Nanobody recognition of a helical surface on a Synechococcus protein

A threonine sits at the heart of this site, near the start of a helix, where its methyl group can meet nonpolar side chains and its hydroxyl can make hydrogen bonds. It belongs to the target, a nucleotidyltransferase substrate binding/HI0074 family protein from an unclassified Synechococcus, and the binder is a 114-residue nanobody. Nothing here has been measured: all structures and all effects on binding are a model's predictions.

Target sequence: MAESDVRWLQRLENYGRALGTLERAIQLAQTRALSELEQQGLIQAFEFTHELSWLLLKDFLVNQGVSGISGSRDAVREAVVRELLPAGTETTWMAMIRSRNLTSHSYNPAIAREIADLIVSQSIDALQALQQELQRRAAPPC

Starting nanobody: QVQLVESGGGLVQAGGSLRLSCAASGSLSSSAVIGWYRQAPGKQRELVAAITLLGLADYADSVKGRFTLSRDNAKNTVYLQMNSLKPEDTAVYYCNVNDKKIYWGQGTQVTVSS

Here is the predicted structure of the unmutated complex.
């Protein structure tokens, strides 16, 4: 197996672990209100998982011969062209980029709560769909 | 079930303005993301702008500073204000909603003459 094939598969495994941590935090948020410390943990898990998601896309696309991926917007655009992501979901990925930028600036409890709600209600679906699609492509042909 | 109705397209001279409307019928969740796409002849459909119900808006680089998204909560309507229009903005503009499912409008033609 070529070294490039192994890299995106290893990244997919790391992405799955990050996504699992985020999923556990979301499950807690769905049963009760999070403390401010727990909310920060949810946001940090999101930030890490989102970073890995576009790096995973980049590694997969490079394995497919694509060049010129310079950031998450480029990775998402190319992924939709190649049907890794459904057309029309770019809006959710754009919202995730915006959320990440807001959380990296400074702590604001009202903004943090709004971002946490968006993570729980929509961002997680996009992140899970990416995992499922790349797991499908990692599976051997029947 | 969500239906999207776009309006406001038409012919305008370069440098002019248009305001597109996208009215959503049916129920949208608080997590819905509403966007505008465009497709020029012979080109790929591209995202122009998107806004969450929380007010997080972002724009394609090609339209930043010229286009502004806004919404009217009472009418369940999103507006795309397009200023300083250029011939390269000529396209069919599509409203899009991502709310667990993807919904598309039928499109409205915008033509910018030089």
């Amino acid at each position: 197996m070529a070294e490039s094939d192994v890299r995106w598969l290893q990244r997919l495994e790391n992405y799955g672990r990050a996504l699992g941590t985020l999923e556990r935090a979301i499950q807690l948020a769905q049963t009760r209100a999070l403390s401010e410390l727990e909310q920060q943990g949810l946001i940090q898990a999101f930030e890490f998982t989102h970073e890995l998601s576009w790096l995973l896309l980049k590694d997969f696309l490079v394995n497919q011969g694509v060049s010129g991926i310079s950031g998450s917007r480029d990775a998402v655009r190319e992924a939709v062209v190649r049907e890794l992501l459904p057309a029309g979901t770019e809006t959710t990925w754009m919202a995730m980029i915006r959320s990440r930028n807001l959380t990296s600036h400074s702590y604001n409890p009202a903004i943090a709560r709004e971002i946490a709600d968006l993570i729980v209600s929509q961002s997680i679906d996009a992140l899970q769909a990416l995992q499922q699609e790349l797991q499908r492509r990692a599976a051997p042909p029947c | 079930q969500v239906q999207l109705v776009e309006s406001g397209g038409g012919l305008v001279q370069a440098g002019g303005s248009l305001r597109l409307s996208c009215a959503a019928s049916g129920s949208l969740s608080s997590s819905a993301v509403i966007g505008w796409y465009r497709q020029a002849p012979g080109k790929q459909r591209e995202l122009v702008a998107a806004i969450t119900l929380l007010g997080l808006a972002d724009y394609a680089d090609s339209v930043k500073g010229r286009f502004t998204l806004s919404r009217d909560n009472a009418k369940n309507t999103v507006y795309l204000q397009m200023n300083s229009l250029k011939p390269e903005d000529t396209a069919v503009y599509y409203c899009n909603v991502n709310d667990k499912k993807i919904y598309w409008g039928q499109g409205t033609q915008v033509t910018v003459s030089s």

Residues are numbered sequentially along each chain, not by an antibody scheme. The threonine is the target's Thr91, enclosed at the start by the binder's Val33, Tyr37, Leu47 and Ala50. Just before it lies the target's loop residue Gly88, and a second helix carries Glu114, Leu118 and Gln122. Each trial mutates the working design, the best nanobody so far, and is compared with it.

The first trial changes serine 31 to aspartate in CDR1. The serine rests against the target's Ser121 and Gln122, with a backbone hydrogen bond to the latter. Predicted binding is greatly reduced, and the mutation is dropped. The model cannot place this variant reliably, so its contacts are unknown, but a negative charge near the target's Asp117 may be unwelcome.

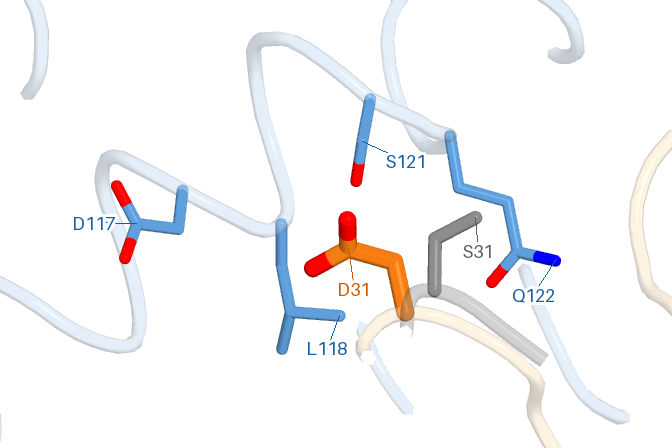
Serine 31 to aspartate near the target's Asp117, Ser121 and Gln122, with the old side chain in gray, the new one in orange and target residues in blue. In every panel, a dashed line is a polar contact in that particular model; some don't hold up in repeat predictions, and the text doesn't count them.

The second trial turns asparagine 98 to tyrosine in CDR3, replacing a residue that hydrogen bonds to the target's Thr92. Computed binding goes down, and the asparagine stays. No dependable arrangement of the complex emerges. A large aromatic ring plausibly needs more room than this spot offers.

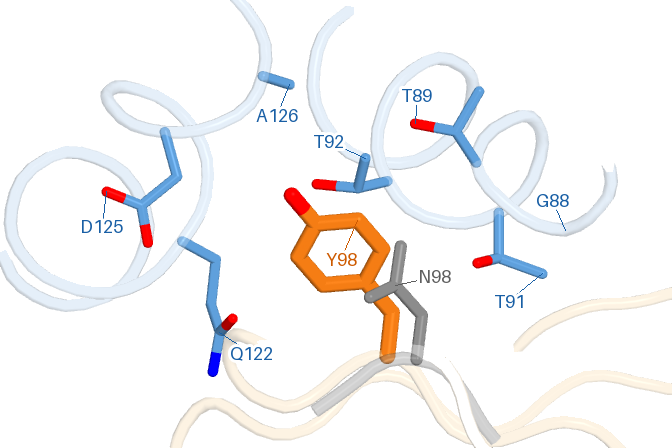
Asparagine 98 to tyrosine near the target's Thr91, Thr92 and Gln122.

Next comes aspartate 99 to threonine, at a CDR3 position with no lasting hold on the target. Predicted binding is unchanged, and the mutation is not kept. The threonine only grazes the target's Gln122. Elsewhere the binder gains hydrogen bonds from Ser31 and Asn96 but loses some packing, including that of Leu47 against the target's Thr91, so the shifts may cancel.

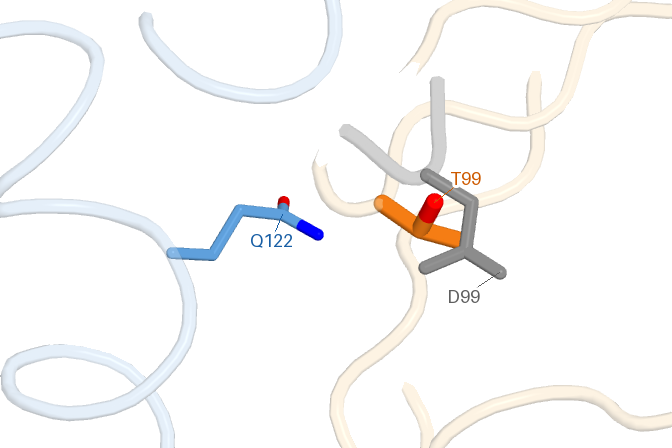
Aspartate 99 to threonine beside the target's Gln122.

The fourth trial changes serine 31 to arginine, again replacing the small residue against the target's Ser121 and Gln122. The variant is expected to be a weaker binder and is set aside. Its placement is uncertain. Since both charges fare poorly, simple repulsion is an incomplete explanation: while this position lies close to the helix, it may not accommodate a larger, strongly hydrated group.

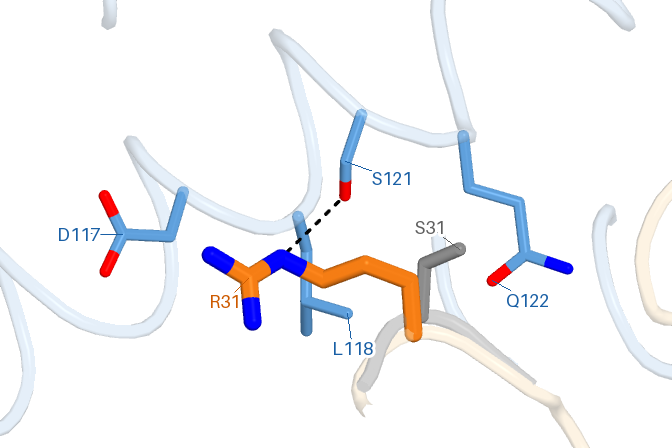
Serine 31 to arginine near the target's Asp117, Leu118, Ser121 and Gln122.

The fifth trial pairs leucine 56 to tyrosine with aspartate 58 to glutamate in CDR2. The leucine lightly brushes the target's Arg98, Ser99, Leu102 and Leu118, while the aspartate forms a salt bridge with Arg73 and leans on Met94. Together they are predicted to destabilize the complex, and neither is retained. The model finds no trustworthy fit. The ring may crowd its surroundings, or the longer acid may misalign the salt bridge, but the two effects cannot be separated.

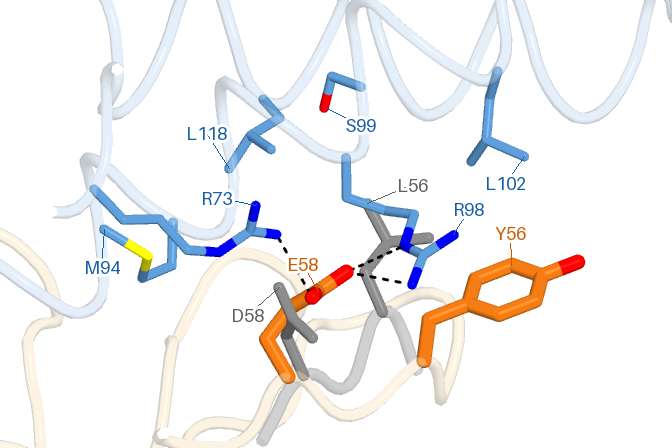
Leucine 56 to tyrosine and aspartate 58 to glutamate, with the target's Arg73, Met94, Arg98, Leu102 and Leu118.

The sixth trial changes leucine 56 to glutamate alone, at the same loose contact with the target's Arg98, Ser99, Leu102 and Leu118. Predicted binding is weaker, so the leucine remains. Again the geometry is unresolved. Although an arginine is nearby, the target's two leucines may make this patch better suited to an aliphatic side chain than a polar one.

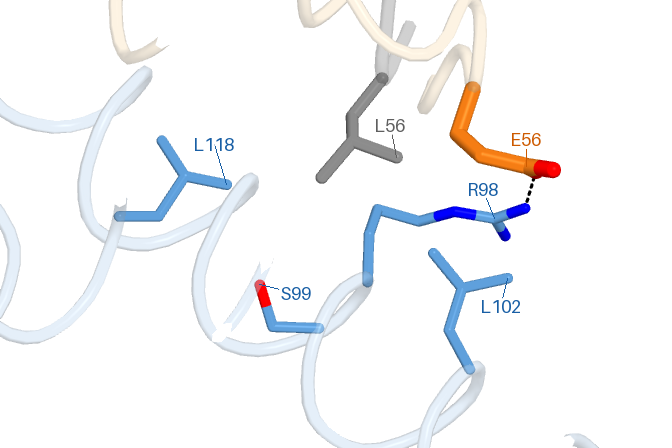
Leucine 56 to glutamate near the target's Arg98, Ser99, Leu102 and Leu118.

The seventh trial combines alanine 50 to proline in CDR2 with asparagine 98 to proline in CDR3. The alanine touches the target's Thr91, and the asparagine hydrogen bonds to Thr92. Predicted binding is improved, and both mutations enter the working design. The binder's Pro50 meets Thr91 and Met94, while its Pro98 lies against Thr91 and makes a backbone hydrogen bond to Gln122. The binder's Val33 also reaches the target's Ala95 and Gln122, although Ser31 loses its bond to Gln122 and Tyr37 its bond to Glu90. Compact, rigid rings probably fit around Thr91 where a tyrosine at 98 would not, but neither proline can be credited alone.

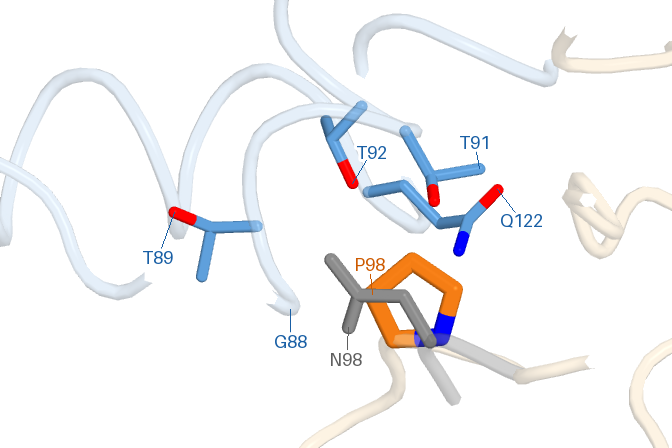
Asparagine 98 to proline, one of the paired mutations, near the target's Thr91, Thr92 and Gln122.

The eighth trial takes leucine 54 to proline in CDR2, where the leucine lies against the target's Ile111 and Glu114. Computed binding holds level, and the working design keeps its leucine. The proline makes only glancing contact with Glu114, which suggests that the lost packing contributes little.

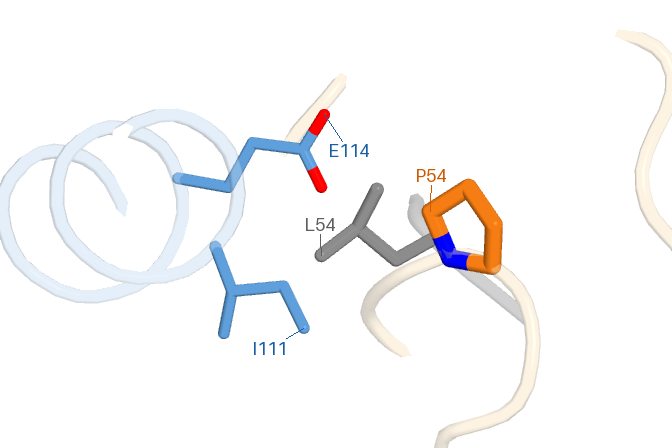
Leucine 54 to proline beside the target's Ile111 and Glu114.

In the ninth trial, isoleucine 102 to valine shortens a CDR3 side chain that touches the target's Gly88 and Thr89. Computed binding goes up, and the valine is carried forward. It keeps only the Gly88 contact, but the binder's Tyr37 recovers its hydrogen bond and packing with the target's Glu90. Removing one carbon may let the target's loop settle more closely against the framework.

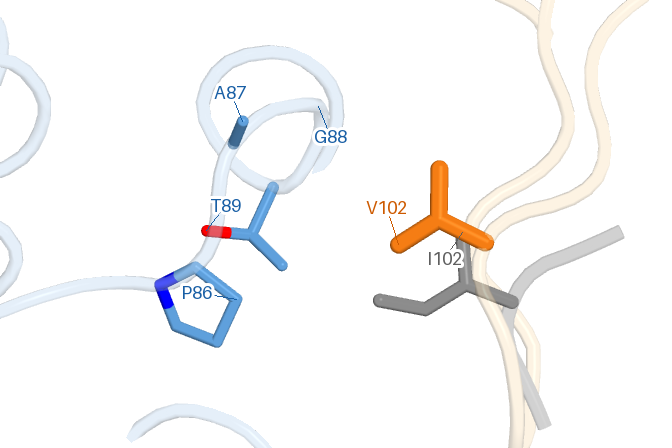
Isoleucine 102 to valine beside the target's Pro86, Ala87, Gly88 and Thr89.

The tenth trial changes glycine 35 to alanine in CDR1, where the glycine just skims the target's Thr91. Predicted binding is reduced, and the glycine stays. The new methyl group presses on Thr91 and the binder's Lys100 gains contact with the target's Asp125, but the binder's Pro50 loses Thr91, Met94 and Ala95. The methyl probably acts as a wedge in the space the threonine needs.

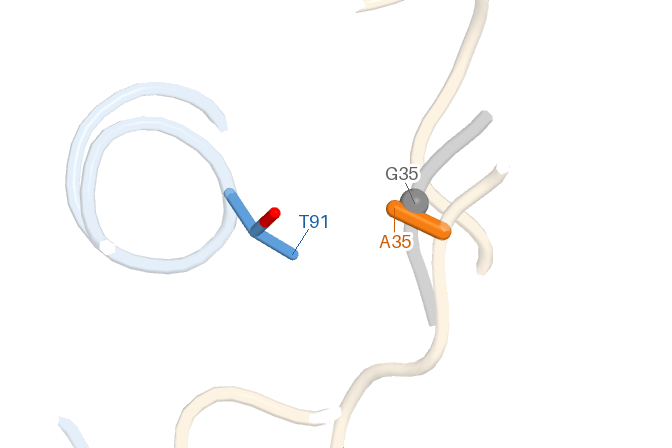
Glycine 35 to alanine beside the target's Thr91.

The eleventh trial changes valine 33 to tyrosine. This CDR1 valine sits between the target's helices, touching Thr91, Ala95 and Leu118. Predicted binding is much weaker, and the mutation is discarded. The tyrosine contacts Thr92, Ala95, Leu118 and Gln122 and hydrogen bonds to Gln122 and Ser123. However, the binder's Pro50 leaves Ala95, and its Leu53 loses a backbone hydrogen bond to Glu114. The ring may fit only by displacing CDR2.

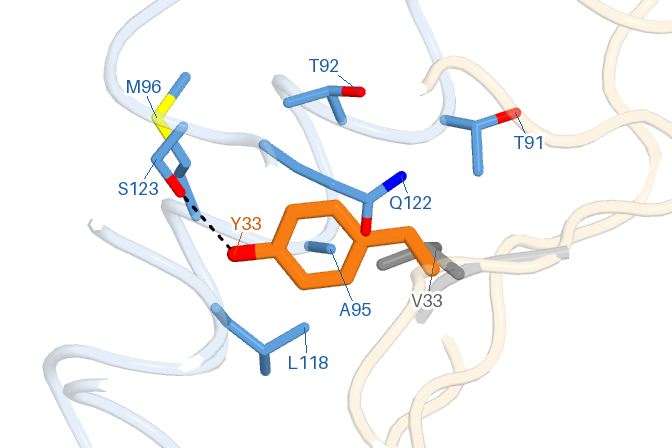
Valine 33 to tyrosine among the target's Thr91, Thr92, Ala95, Leu118, Gln122 and Ser123.

The twelfth trial changes valine 33 to leucine, starting from the same contacts with the target's Thr91, Ala95 and Leu118. This mutation is predicted to stabilize the complex and joins the working design. The leucine reaches Thr92, Ala95, Leu118 and Gln122, just as the tyrosine does, but CDR2 keeps its hold. The binder's Thr52 now rests on Glu114 and its Asp58 on Arg98, while its Leu56 moves from Leu102 to Ile111. A moderately larger, flexible side chain seems to fill the groove without prying the partners apart.

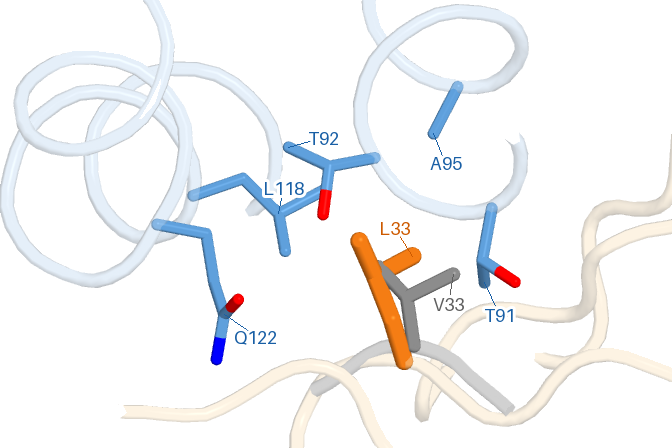
Valine 33 to leucine among the target's Thr91, Thr92, Ala95, Leu118 and Gln122.

The thirteenth trial turns leucine 53 to tyrosine, at a CDR2 residue whose backbone hydrogen bonds to the target's Glu114. There is no change in predicted binding, and the leucine is left in place. The tyrosine keeps the same bond, which probably depends little on the side chain.

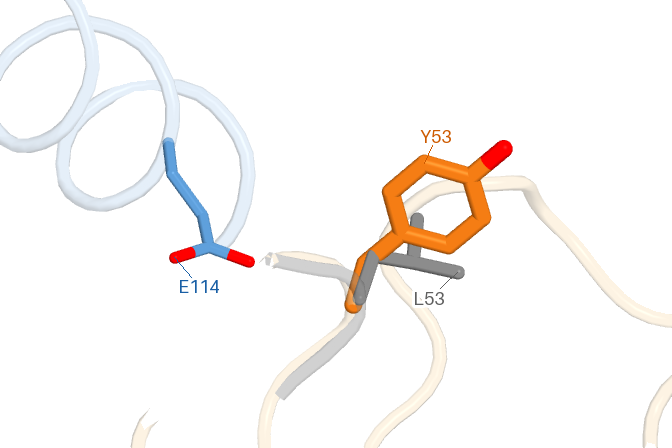
Leucine 53 to tyrosine beside the target's Glu114.

The fourteenth trial joins serine 31 to proline with isoleucine 34 to valine in CDR1. By now the serine has no persistent contact with the target, and the isoleucine only brushes Thr91. Predicted binding stays about the same, and neither mutation is adopted. The new residues are just as uninvolved, though the binder's Leu54 loses contact with the target's Ala110. Position 31 may accept proline because it is small and uncharged, or because the position has left the interface.

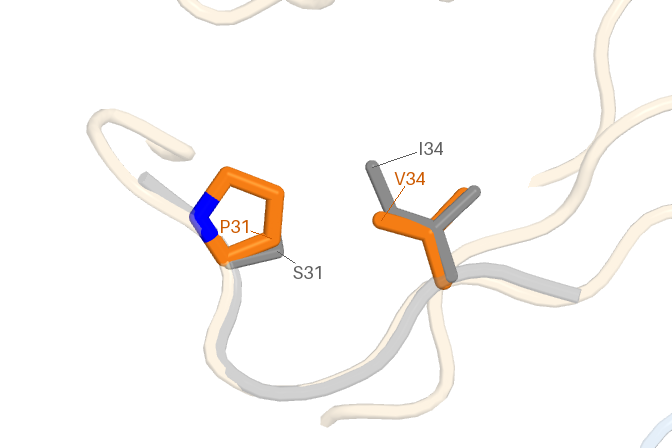
Isoleucine 34 to valine and serine 31 to proline, with no target residue close enough to be drawn.

The fifteenth trial makes isoleucine 34 to valine by itself, at that faint contact with the target's Thr91. Predicted binding is essentially unchanged, and the isoleucine is retained. The valine is equally peripheral, consistent with a side chain that generally points into a nanobody's core.

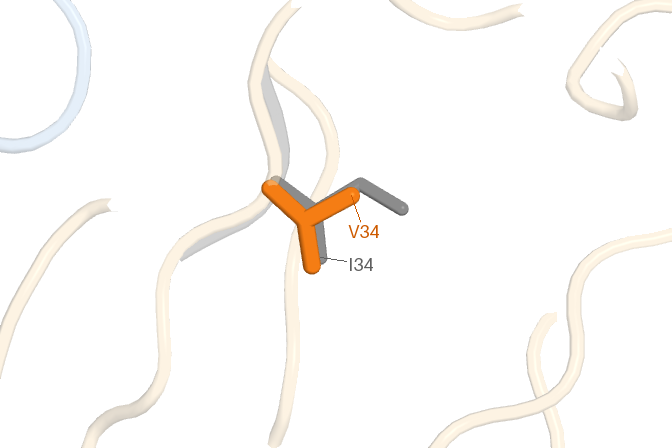
Isoleucine 34 to valine, with no target residue near enough to be shown.

The best design is the one from the twelfth trial, carrying valine 33 to leucine, alanine 50 to proline, asparagine 98 to proline and isoleucine 102 to valine. It is expected to be a much stronger binder than the starting nanobody, although confidence in its modelled interface is only moderate.

Final nanobody: QVQLVESGGGLVQAGGSLRLSCAASGSLSSSALIGWYRQAPGKQRELVAPITLLGLADYADSVKGRFTLSRDNAKNTVYLQMNSLKPEDTAVYYCNVPDKKVYWGQGTQVTVSS

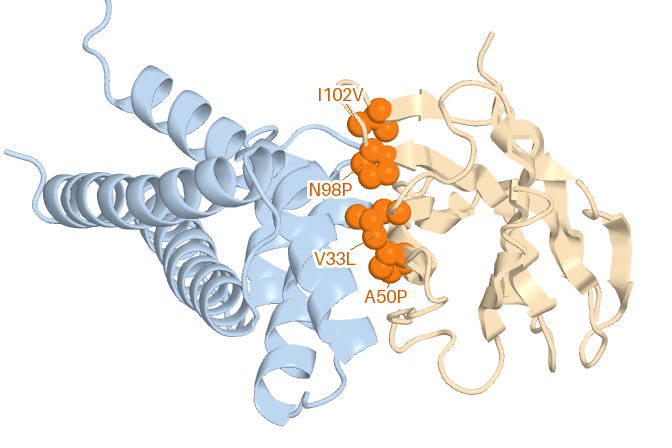
The whole final complex, with the target in pale blue, the binder in pale orange and the side chains that differ from the start as orange spheres.

The predictions favor a close, mostly nonpolar fit around the target's Thr91, made by the binder's Leu47 and the prolines at 50 and 98, with glycine at 35 leaving room. Binder position 33 does best with a medium aliphatic side chain between the target's Ala95 and Leu118, and position 102 with valine, alongside Trp104, against Gly88. Polar contacts complete the modelled interface: the binder's Tyr37 and Asn96 bond to the target's Gly88 and Thr91, Tyr37 also to Glu90, Thr52 and the backbone at 53 and 54 to Glu114, and Asp58 to Arg73.

Binder positions 34, 53, 54 and 99 tolerate the substitutions tried. The predictions disfavor tyrosine at 33 or 98, even a methyl group at 35, glutamate at 56, and a charge at 31 while that residue touches the target. On this surface, an added contact appears to help only when the neighboring residues can keep their grip.